# Side-chain substitutions in a minibinder against an NlpC/P60 domain

The target is an NlpC/P60 domain-containing protein, from a family best known for cleaving bacterial cell-wall peptides. The sequence used here may be a single domain of it.

Target sequence: MSWNKNKASSYARWHAGSSSSDNCAMFVRHAIEAGGLNIGRTGEAKDYGSLLESAGFRSISSGETPQEGDVVVIQPYPGGRPEGHMAIFDGTNWFSDFQQRDMWGGPGYRSHKPPYIIYRKD

The binder is a helical miniprotein of 67 residues.

Starting design: QRFTEMQRLDFLEFLGKVARRLRAGRINVAKALAMLRRFGLRGATEEDVRRLKRDPAYAERLIERLQ

Computed backbone of the complex, before any changes:
């Protein structure tokens, strides 16, 4: 199975809705599948790190610049939804179930900046 | 049309979230219907959305009807 970053990120960009629908993990998983990988399914975004690693993604250091096909997994913050968050980078923008302003996706994540890991597969 | 088990689980999870947003007043019937159709439930109707809003168990029946 070969990984196609461009197909994955293009899928995410084309399917992004106009606003959040609380389906970030499902949408990012579908984008990864469009890129050629079947990573499996779990119920909450915060738990996808192990599925990504099993599919050959590796975590990158927090100082590295995001690249096309990178996937961020963000942990929940107090007062936010318990599922956490996921998004995929297309080289310019981050996408979940919508096109995000930045990696954080929304004001709650942006202000709290909870723990996160960016995953990459070459 | 038969849905795979993974598709069915995705549809159930998605429909549960739509129903919660409907009950909380965060989306209306028209927005919810557009969301359902964009997600792949193209045969869905406004009545399906109204039933989804009022009946927690309706999601499985909706998937079966469209399957």
């Amino acid at each position: 199975m070969s990984w196609n970053k461009n197909k994955a990120s293009s899928y995410a960009r084309w399917h992004a809705g106009s606003s959040s629908s609380d389906n970030c993990a499902m949408f990012v998983r579908h984008a990864i599948e469009a890129g050629g990988l079947n990573i499996g399914r779990t119920g909450e975004a915060k738990d996808y790190g192990s599925l990504l690693e099993s599919a050959g993604f590796r975590s990158i250091s927090s100082g590295e610049t995001p690249q096309e096909g990178d996937v961020v997994v963000i942990q929940p913050y107090p007062g936010g939804r318990p599922e956490g968050h996921m998004a995929i980078f297309d080289g310019t923008n981050w996408f979940s179930d919508f096109q995000q302003r930045d990696m954080w996706g929304g004001p709650g994540y942006r202000s709290h900046k909870p723990p996160y890991i960016i995953y990459r597969k070459d | 049309q038969r849905f795979t088990e993974m598709q069915r689980l995705d549809f159930l999870e998605f429909l549960g979230k739509v129903a919660r947003r409907l009950r909380a007043g965060r989306i209306n019937v028209a927005k919810a219907l557009a969301m359902l159709r964009r997600f792949g439930l193209r045969g869905a109707t406004e009545e399906d959305v109204r039933r989804l809003k009022r009946d927690p168990a309706y999601a499985e029946r909706l998937i079966e009807r469209l399957q």

The site spans the target's Trp14 and His15, a loop running from Ala16 to Asn23, a helix bearing Met26, Phe27, Arg29 and His30, and Arg41 in a later loop.

All structures and binding effects described here are computed, and none is measured. Each trial alters the template, meaning the best design so far, and is compared with it. Substitutions always refer to the binder. The first template is the starting design, for which no reliable bound position is predicted.

## Binder helices 1, 3 and 4

Trial 1. If p.Ala57Gly is made, binding to the target is likely to be comparable. The substitution removes a methyl group from helix 4 and allows the backbone more freedom. The binder cannot be placed reliably either before or after, so there are no contacts to compare. The template keeps Ala57.

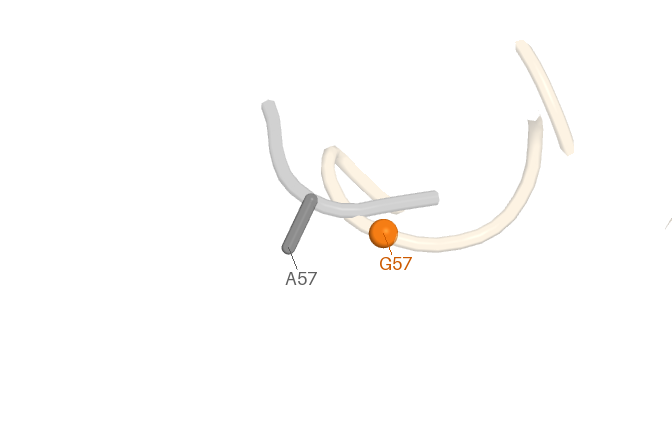
Close-up of p.Ala57Gly, with the old side chain gray and the new one orange; target residues, blue in these close-ups, are too distant to be drawn here. Here and below, any dashes link polar atoms that lie close in one sampled model; only those that persist from model to model count as bonds in the text.

Trial 2. The variant with p.Met6Gln and p.Phe11Ala is predicted to associate more readily than the template. A bound position now emerges, in which Gln6 grazes target Arg41 and Ala11 has no lasting contact. Both substitutions remove hydrophobic bulk from helix 1, which may change how it sits, but their shares cannot be separated. Both enter the template.

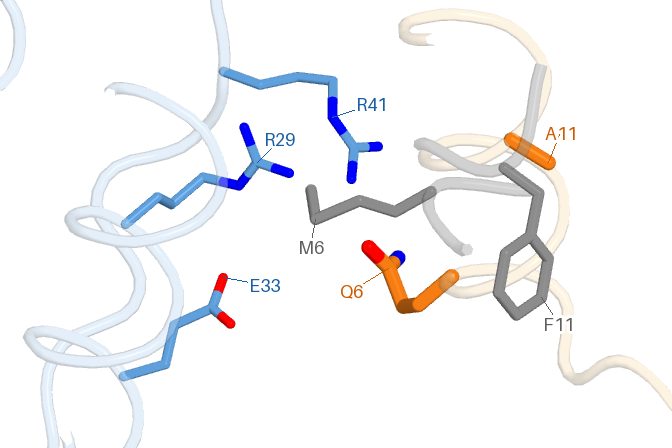
Close-up of p.Met6Gln and p.Phe11Ala with target Arg29, Glu33 and Arg41.

Trial 3. Together, p.Val18Leu and p.Lys53Ala seem to help predicted binding. Neither position, in helices 1 and 3 respectively, holds a steady target contact before or after, yet the binder shifts. Its Phe14 comes to rest against target Met26 and Phe27, and its Lys17 against target Asp22. It gives up salt bridges from Glu13 to target Arg29 and from Arg21 to target Asp22, along with a hydrogen bond from Lys17 to target Asn23. The benefit may be indirect, through better burial of nonpolar surface. Both substitutions are carried forward.

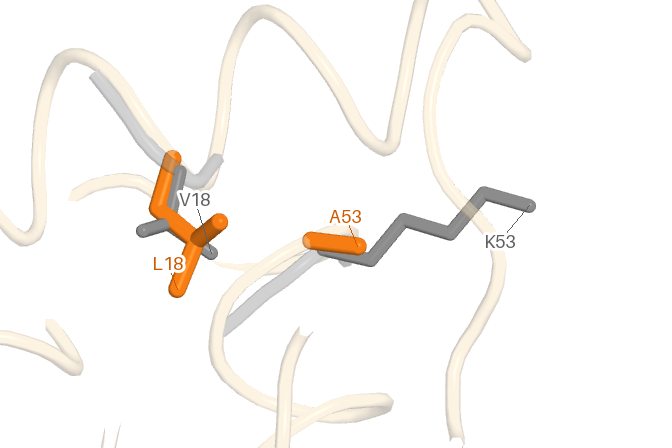
Close-up of p.Val18Leu and p.Lys53Ala, with the old binder laid onto the new pose and no target residue near enough to draw.

## Helix 1 and the surface around target Met26 and Arg41

Trial 4. If p.Glu13Phe is made, binding is likely to be much poorer. In the template, Glu13 of helix 1 lies against target Met26 and forms a salt bridge with target Arg41. With phenylalanine, the binder has no dependable placement. A ring could in principle suit methionine, but it is bulkier and cannot balance the arginine's charge, and either difference may matter. Glu13 stays.

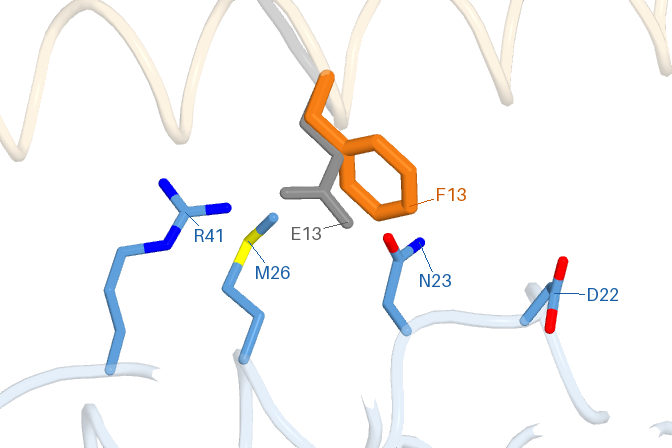
Close-up of p.Glu13Phe, laid onto the earlier design's pose, with target Asp22, Asn23, Met26 and Arg41.

Trial 5. The variant with p.Glu13Leu and p.Arg21Asp is expected to associate far less readily than the template. Glu13's contacts are again at stake, as is Arg21's contact with target Ser21, and again no reliable complex is found. A second hydrophobic residue at position 13 fits the idea that the acid matters. However, Asp21 may also be repelled by target Asp22, so the cause is uncertain. Neither is kept.

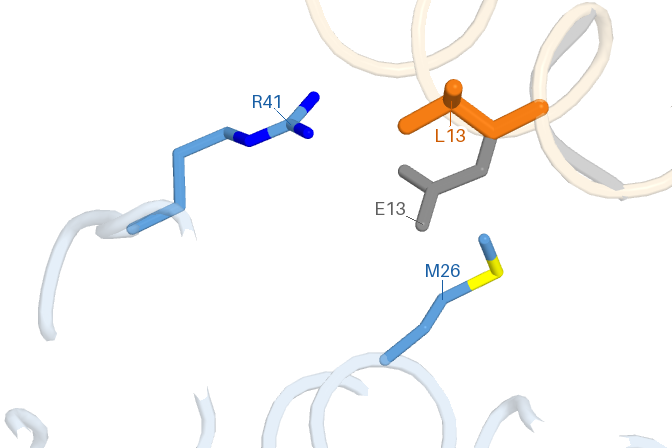
Close-up of p.Glu13Leu, laid onto the earlier design's pose, with target Met26 and Arg41.

Trial 6. The p.Leu9Ser substitution seems to help in the prediction. Leu9, in helix 1, only brushes target Arg41, whereas Ser9 forms a hydrogen bond with it. A small hydroxyl group is plausibly a better neighbor for an exposed, charged arginine than a branched hydrocarbon is. Ser9 joins the template.

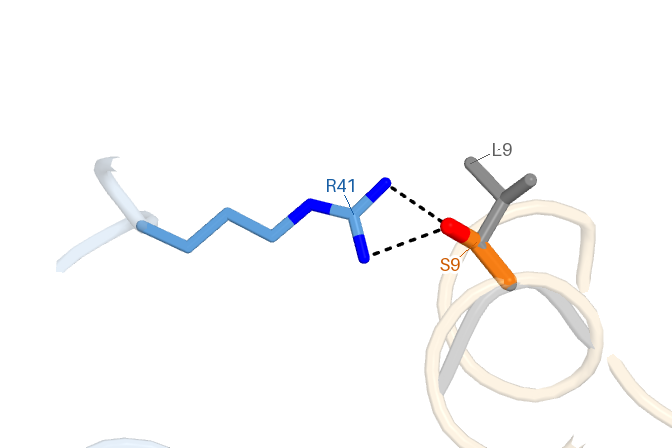
Close-up of p.Leu9Ser with target Arg41.

Trial 7. If p.Ser9Ile and p.Phe14Tyr are made, binding is likely to be poorer. Ile9 cannot supply the side-chain hydrogen bond and only skims target Arg41. Phe14 lies against target Met26 and Phe27, while Tyr14 keeps Phe27 but exchanges Met26 for Asn23, perhaps because its hydroxyl prefers polar surroundings. A hydrogen bond from binder Gln6 to target Glu33 also disappears. Either substitution could be responsible, and the template is unchanged.

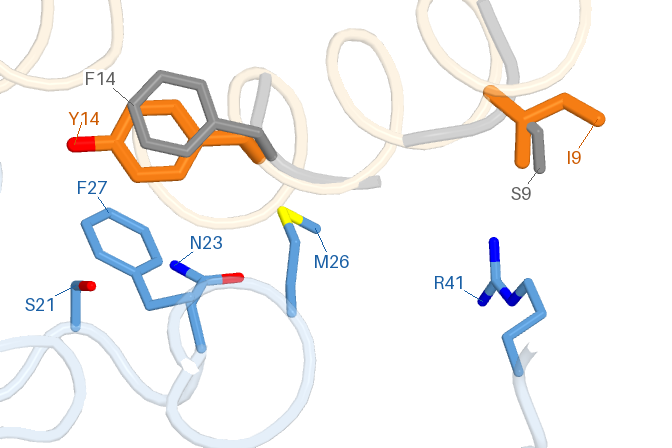
Close-up of p.Ser9Ile and p.Phe14Tyr with target Ser21, Asn23, Met26, Phe27 and Arg41.

Trial 8. The variant with p.Ser9Asp and p.Arg38Gly is predicted to associate less readily than the template. Despite its complementary charge, Asp9 makes only slight contact with target Arg41 in place of serine's hydrogen bond. In helix 2, Arg38 bonds to the backbone of target Trp14, whereas Gly38 merely grazes target His15.

Elsewhere, binder Arg42 meets target Trp14, and binder Arg21 trades its contact with target Ser21 for a hydrogen bond to the Ser20 backbone. Binder Gln6 and Phe14 lose target Glu33 and Met26, respectively. The gains apparently do not cover the losses, and the pair is dropped.

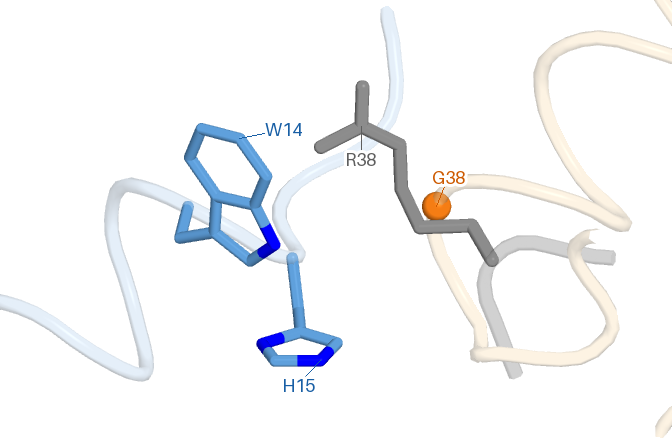
Close-up of p.Arg38Gly with target Trp14 and His15.

Trial 9. Combining p.Ser9Glu with p.Phe14Tyr seems to hurt predicted binding. The longer acid also fails to form a salt bridge with target Arg41 and scarcely reaches it. Tyr14 again lies against target Asn23 and Phe27, away from Met26, while binder Lys31 gains a hydrogen bond to target Ser18. Tyrosine is shared with trial 7, but so is the loss of Ser9, so neither is isolated. The template keeps Ser9 and Phe14.

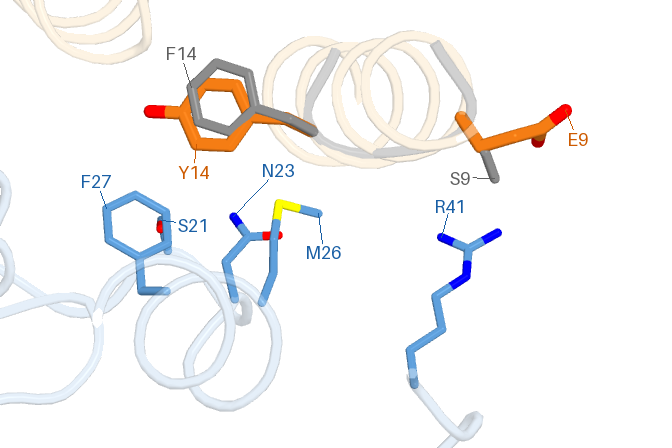
Close-up of p.Ser9Glu and p.Phe14Tyr with target Ser21, Asn23, Met26, Phe27 and Arg41.

## The serine-rich target loop and the binder helices

Trial 10. If p.Ala34Glu is made, binding is likely to be better. Ala34 in helix 2 has no steady contact, but Glu34 reaches the backbone of target Ser18, where a carboxylate can accept a hydrogen bond. Binder Lys31 also bonds to Ser18, and binder Arg38 settles against target Ala16 and bonds to its backbone.

Helix 1 loses the links from Gln6 to target Glu33, Ser9 to target Arg41 and Phe14 to target Met26. A closer hold on the loop appears to outweigh these, which also suggests that the Ser9 bond is dispensable. Glu34 enters the template.

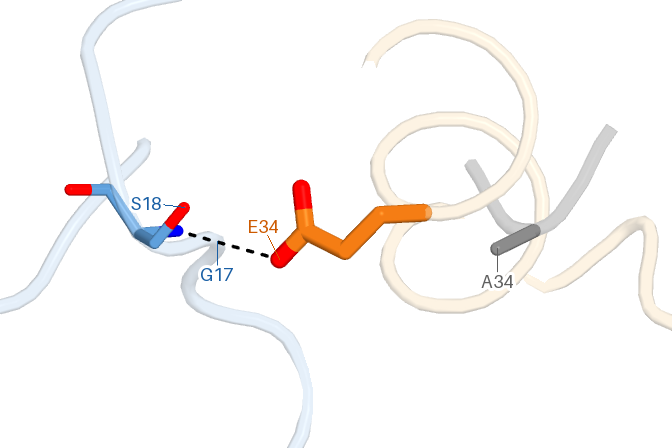
Close-up of p.Ala34Glu with target Gly17 and Ser18.

Trial 11. The variant with p.Phe14Ile and p.Lys17Asn is expected to associate far less readily than the template. Ile14 touches target Met26 in place of Phe27. Asn17 preserves the hydrogen bonds that Lys17 now makes to the target's Asp22 backbone and Asn23, but it no longer lies along Asp22.

The binder shifts, with Glu13, Arg21 and Phe39 gaining contacts to target Arg29, Asp22 and Ser21, respectively. Binder Asp10 leaves target His30, and Lys31 and Glu34 release target Ser18. Keeping the hydrogen bonds at position 17 is apparently not enough without the ring, the long lysine, or both. Neither substitution is kept.

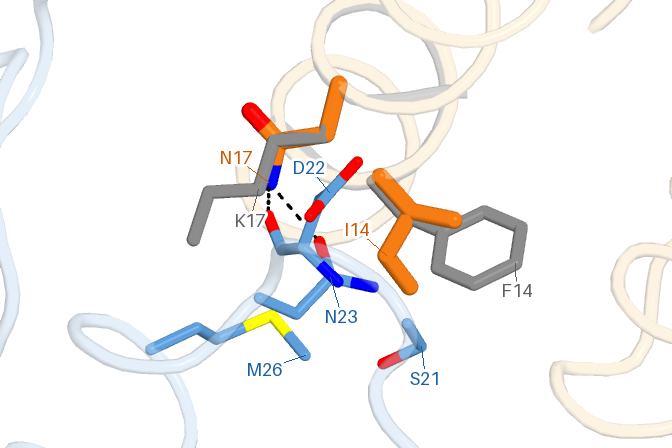
Close-up of p.Phe14Ile and p.Lys17Asn, with the old binder laid onto the new pose, beside target Ser21, Asp22, Asn23 and Met26.

Trial 12. The p.Arg51Gln substitution seems to do little to predicted binding. Neither residue at this helix 3 position has a lasting target contact, which may explain why the charge is expendable. Binder Arg38 loses its hydrogen bond to the target Ala16 backbone without evident cost. The template keeps Arg51.

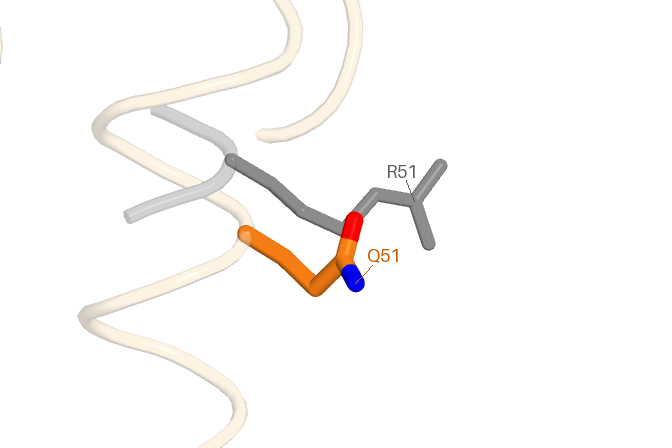
Close-up of p.Arg51Gln, with no target residue near enough to draw.

## Target Phe27 and the flanking loop

Trial 13. If p.Phe14Ser is made, binding is likely to be much poorer. Phe14 rests against target Phe27, and with serine the binder can no longer be placed reliably. This trial isolates position 14, and suggests that a small polar side chain cannot replace the ring's broad nonpolar contact. Phe14 stays.

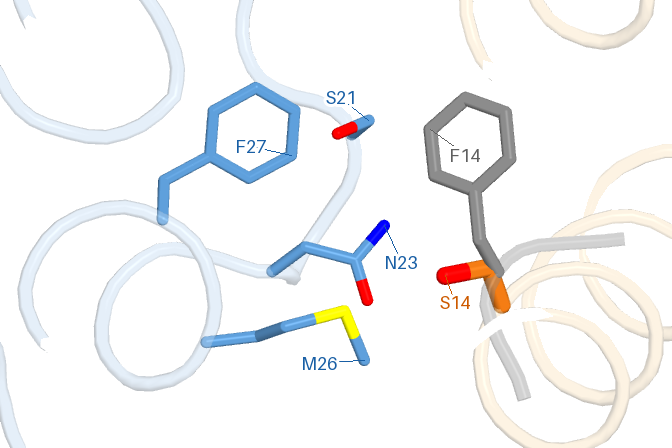
Close-up of p.Phe14Ser with target Ser21, Asn23, Met26 and Phe27.

Trial 14. The p.Phe39Met variant is predicted to associate far less readily than the template. From helix 2, Phe39 spans target Met26, Phe27 and His30, whereas Met39 reaches only Phe27. Binder Ser9 regains its bond to target Arg41, and the Arg38 backbone bonds to target His15. However, Lys31 and Glu34 lose target Ser18, and Arg38 loses its bond to target Ala16. Hydrophobicity alone seems insufficient here: a flat, rigid ring probably fills the patch and helps position the helix. Phe39 is retained.

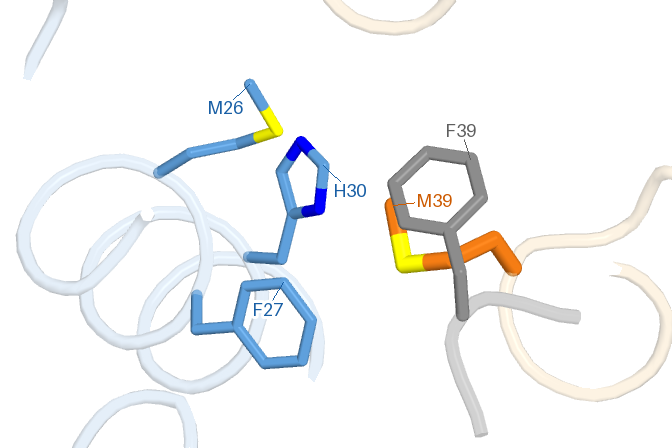
Close-up of p.Phe39Met with target Met26, Phe27 and His30.

Trial 15. Together, p.Arg21Glu and p.Arg38Lys seem to hurt predicted binding severely. In the template, Arg21 lightly touches target Ser20, Ser21 and Asp22. Arg38 lies along target His15, Ala16 and Gly17 and bonds to the backbones of Trp14 and Ala16. The variant has no trustworthy bound position. Lysine keeps the charge but lacks arginine's flat, branched array of hydrogen-bond donors, and Glu21 may be repelled by target Asp22. Either could account for the result, and both are discarded.

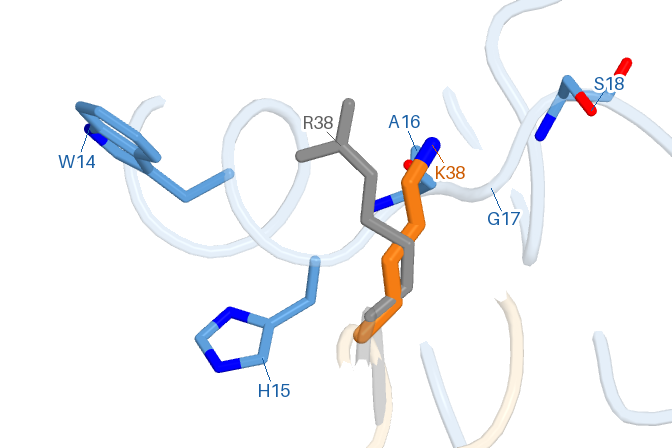
Close-up of p.Arg38Lys, laid onto the earlier design's pose, with target Trp14, His15, Ala16, Gly17 and Ser18.

Trial 16. If p.Lys17Phe and p.Arg21Asn are made, binding is likely to be much poorer. Phe17 touches target Ser21, Asn23, Met26 and Phe27 but cannot make lysine's hydrogen bonds to Asp22 and Asn23. Asn21 keeps only a faint contact with target Ser21.

The binder moves, and its Phe14 leaves target Phe27. Its Asp10 loses target Met26 and the salt bridge to Arg29, ending up near the like-charged target Glu33. Binder Glu13 takes over Arg29 and Gln6 meets Glu33. The new ring may displace helix 1, though the pair also removes positive charge near target Asp22. The template stands.

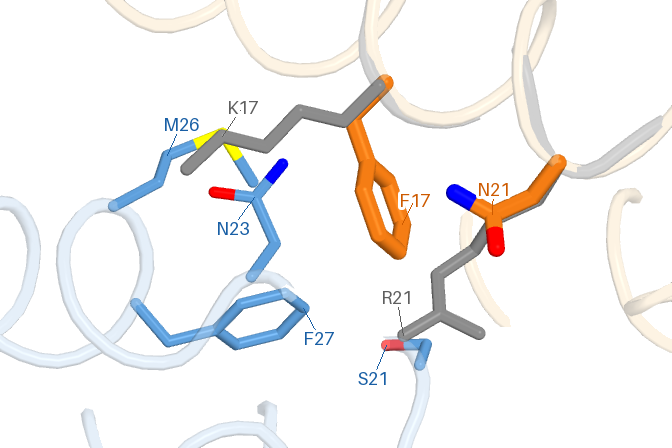
Close-up of p.Lys17Phe and p.Arg21Asn, with the old binder laid onto the new pose, beside target Ser21, Asn23, Met26 and Phe27.

Trial 17. The variant with p.Lys17Leu and p.Phe39Arg is expected to associate far less readily than the template. Leu17 lies against target Asn23 and Met26 without lysine's hydrogen bonds. Arg39 gives up phenylalanine's close fit on target Met26, Phe27 and His30, and only grazes Tyr11, His15 and His30.

As the binder shifts, its Asp10 loses target Met26, Arg29 and His30 and approaches Glu33, while its Glu13 picks up Arg29 and His30. A nonpolar group now faces a polar spot and a charge replaces a buried-looking ring, so both substitutions may contribute. Neither is carried forward.

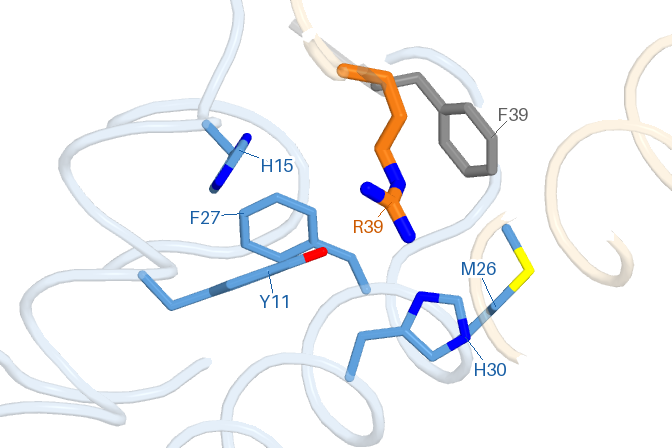
Close-up of p.Phe39Arg with target Tyr11, His15, Met26, Phe27 and His30.

Trial 18. The combination of p.Arg21Lys and p.Lys31Thr seems to help predicted binding. Where Arg21 only skims the loop, Lys21 lies against target Ser21 and forms a salt bridge with Asp22. In helix 2, Thr31 gives up Lys31's hydrogen bond to target Ser18 and has no steady contact. The better-placed charge is a plausible source of the gain, although the substitutions are not tested apart. Both enter the template.

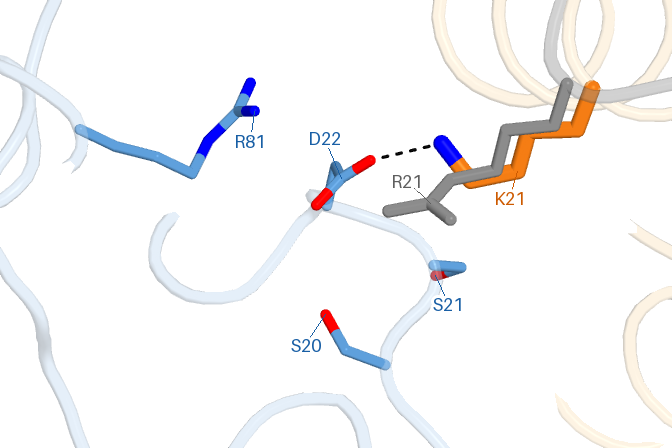
Close-up of p.Arg21Lys with target Ser20, Ser21, Asp22 and Arg81.

Trial 19. If p.Lys21Leu and p.Arg38Tyr are made, binding is likely to be much poorer. Leucine cannot maintain Lys21's salt bridge with target Asp22. Tyrosine is poorly suited to copy Arg38, which follows target His15 to Gly17 and bonds to the Trp14 and Ala16 backbones. No reliable complex is predicted, perhaps because both helices lose a hold on the loop at once. The template is unchanged.

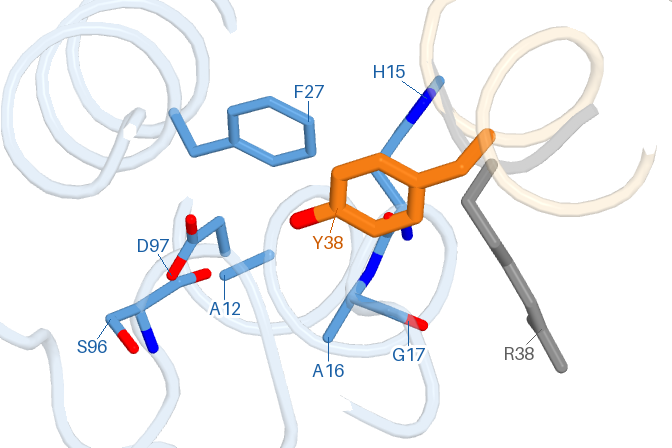
Close-up of p.Arg38Tyr, laid onto the earlier design's pose, with target Ala12, His15, Ala16, Gly17, Phe27, Ser96 and Asp97.

## The resulting design and what the target favors

The best design overall comes from trial 18 and carries p.Met6Gln, p.Leu9Ser, p.Phe11Ala, p.Val18Leu, p.Arg21Lys, p.Lys31Thr, p.Ala34Glu and p.Lys53Ala. It is predicted to bind far better than the starting design, through a well-defined interface.

Final design: QRFTEQQRSDALEFLGKLARKLRAGRINVATALEMLRRFGLRGATEEDVRRLARDPAYAERLIERLQ

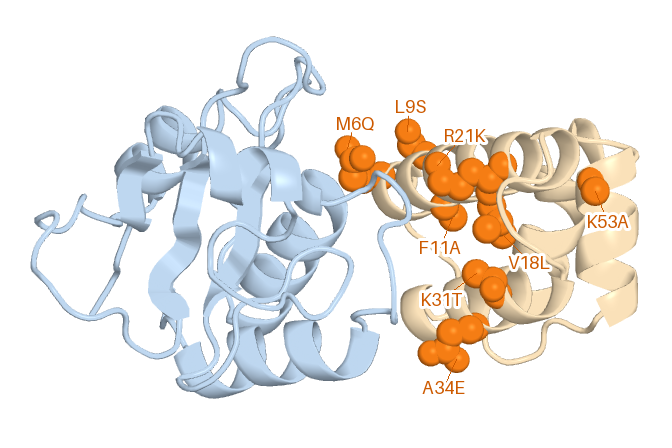
The whole final complex, with the target pale blue, the binder pale orange and the side chains that differ from the start shown as orange spheres.

The predictions favor an aromatic center, with binder Phe14 against target Phe27 and binder Phe39 across target Met26, Phe27 and His30. Single substitutions support both rings, since serine at 14 and methionine at 39 are each very costly.

At one edge, the predictions favor acids. Binder Asp10, never varied, forms salt bridges with target Arg29 and Arg41, bonds to His30 and touches Met26. Glu13 also lies against Met26 and resists hydrophobic replacement, although its earlier salt bridge to Arg41 is absent from the final interface.

Along the loop, the predictions favor long, basic side chains. Binder Lys17 engages target Asp22 and Asn23, Lys21 pairs with Asp22, and Arg38 follows the backbone from Trp14 to Gly17. The evidence for these comes from paired substitutions and is less certain. The untested binder Met35 adds contact with target Ser21. Ser9 and Glu34 are each favored when introduced, though neither is among the main final contacts.

The predictions argue against giving up either central ring, placing hydrophobic residues at binder positions 13, 17 or 21, putting an acid at 21 near target Asp22, or replacing Arg38, even with lysine.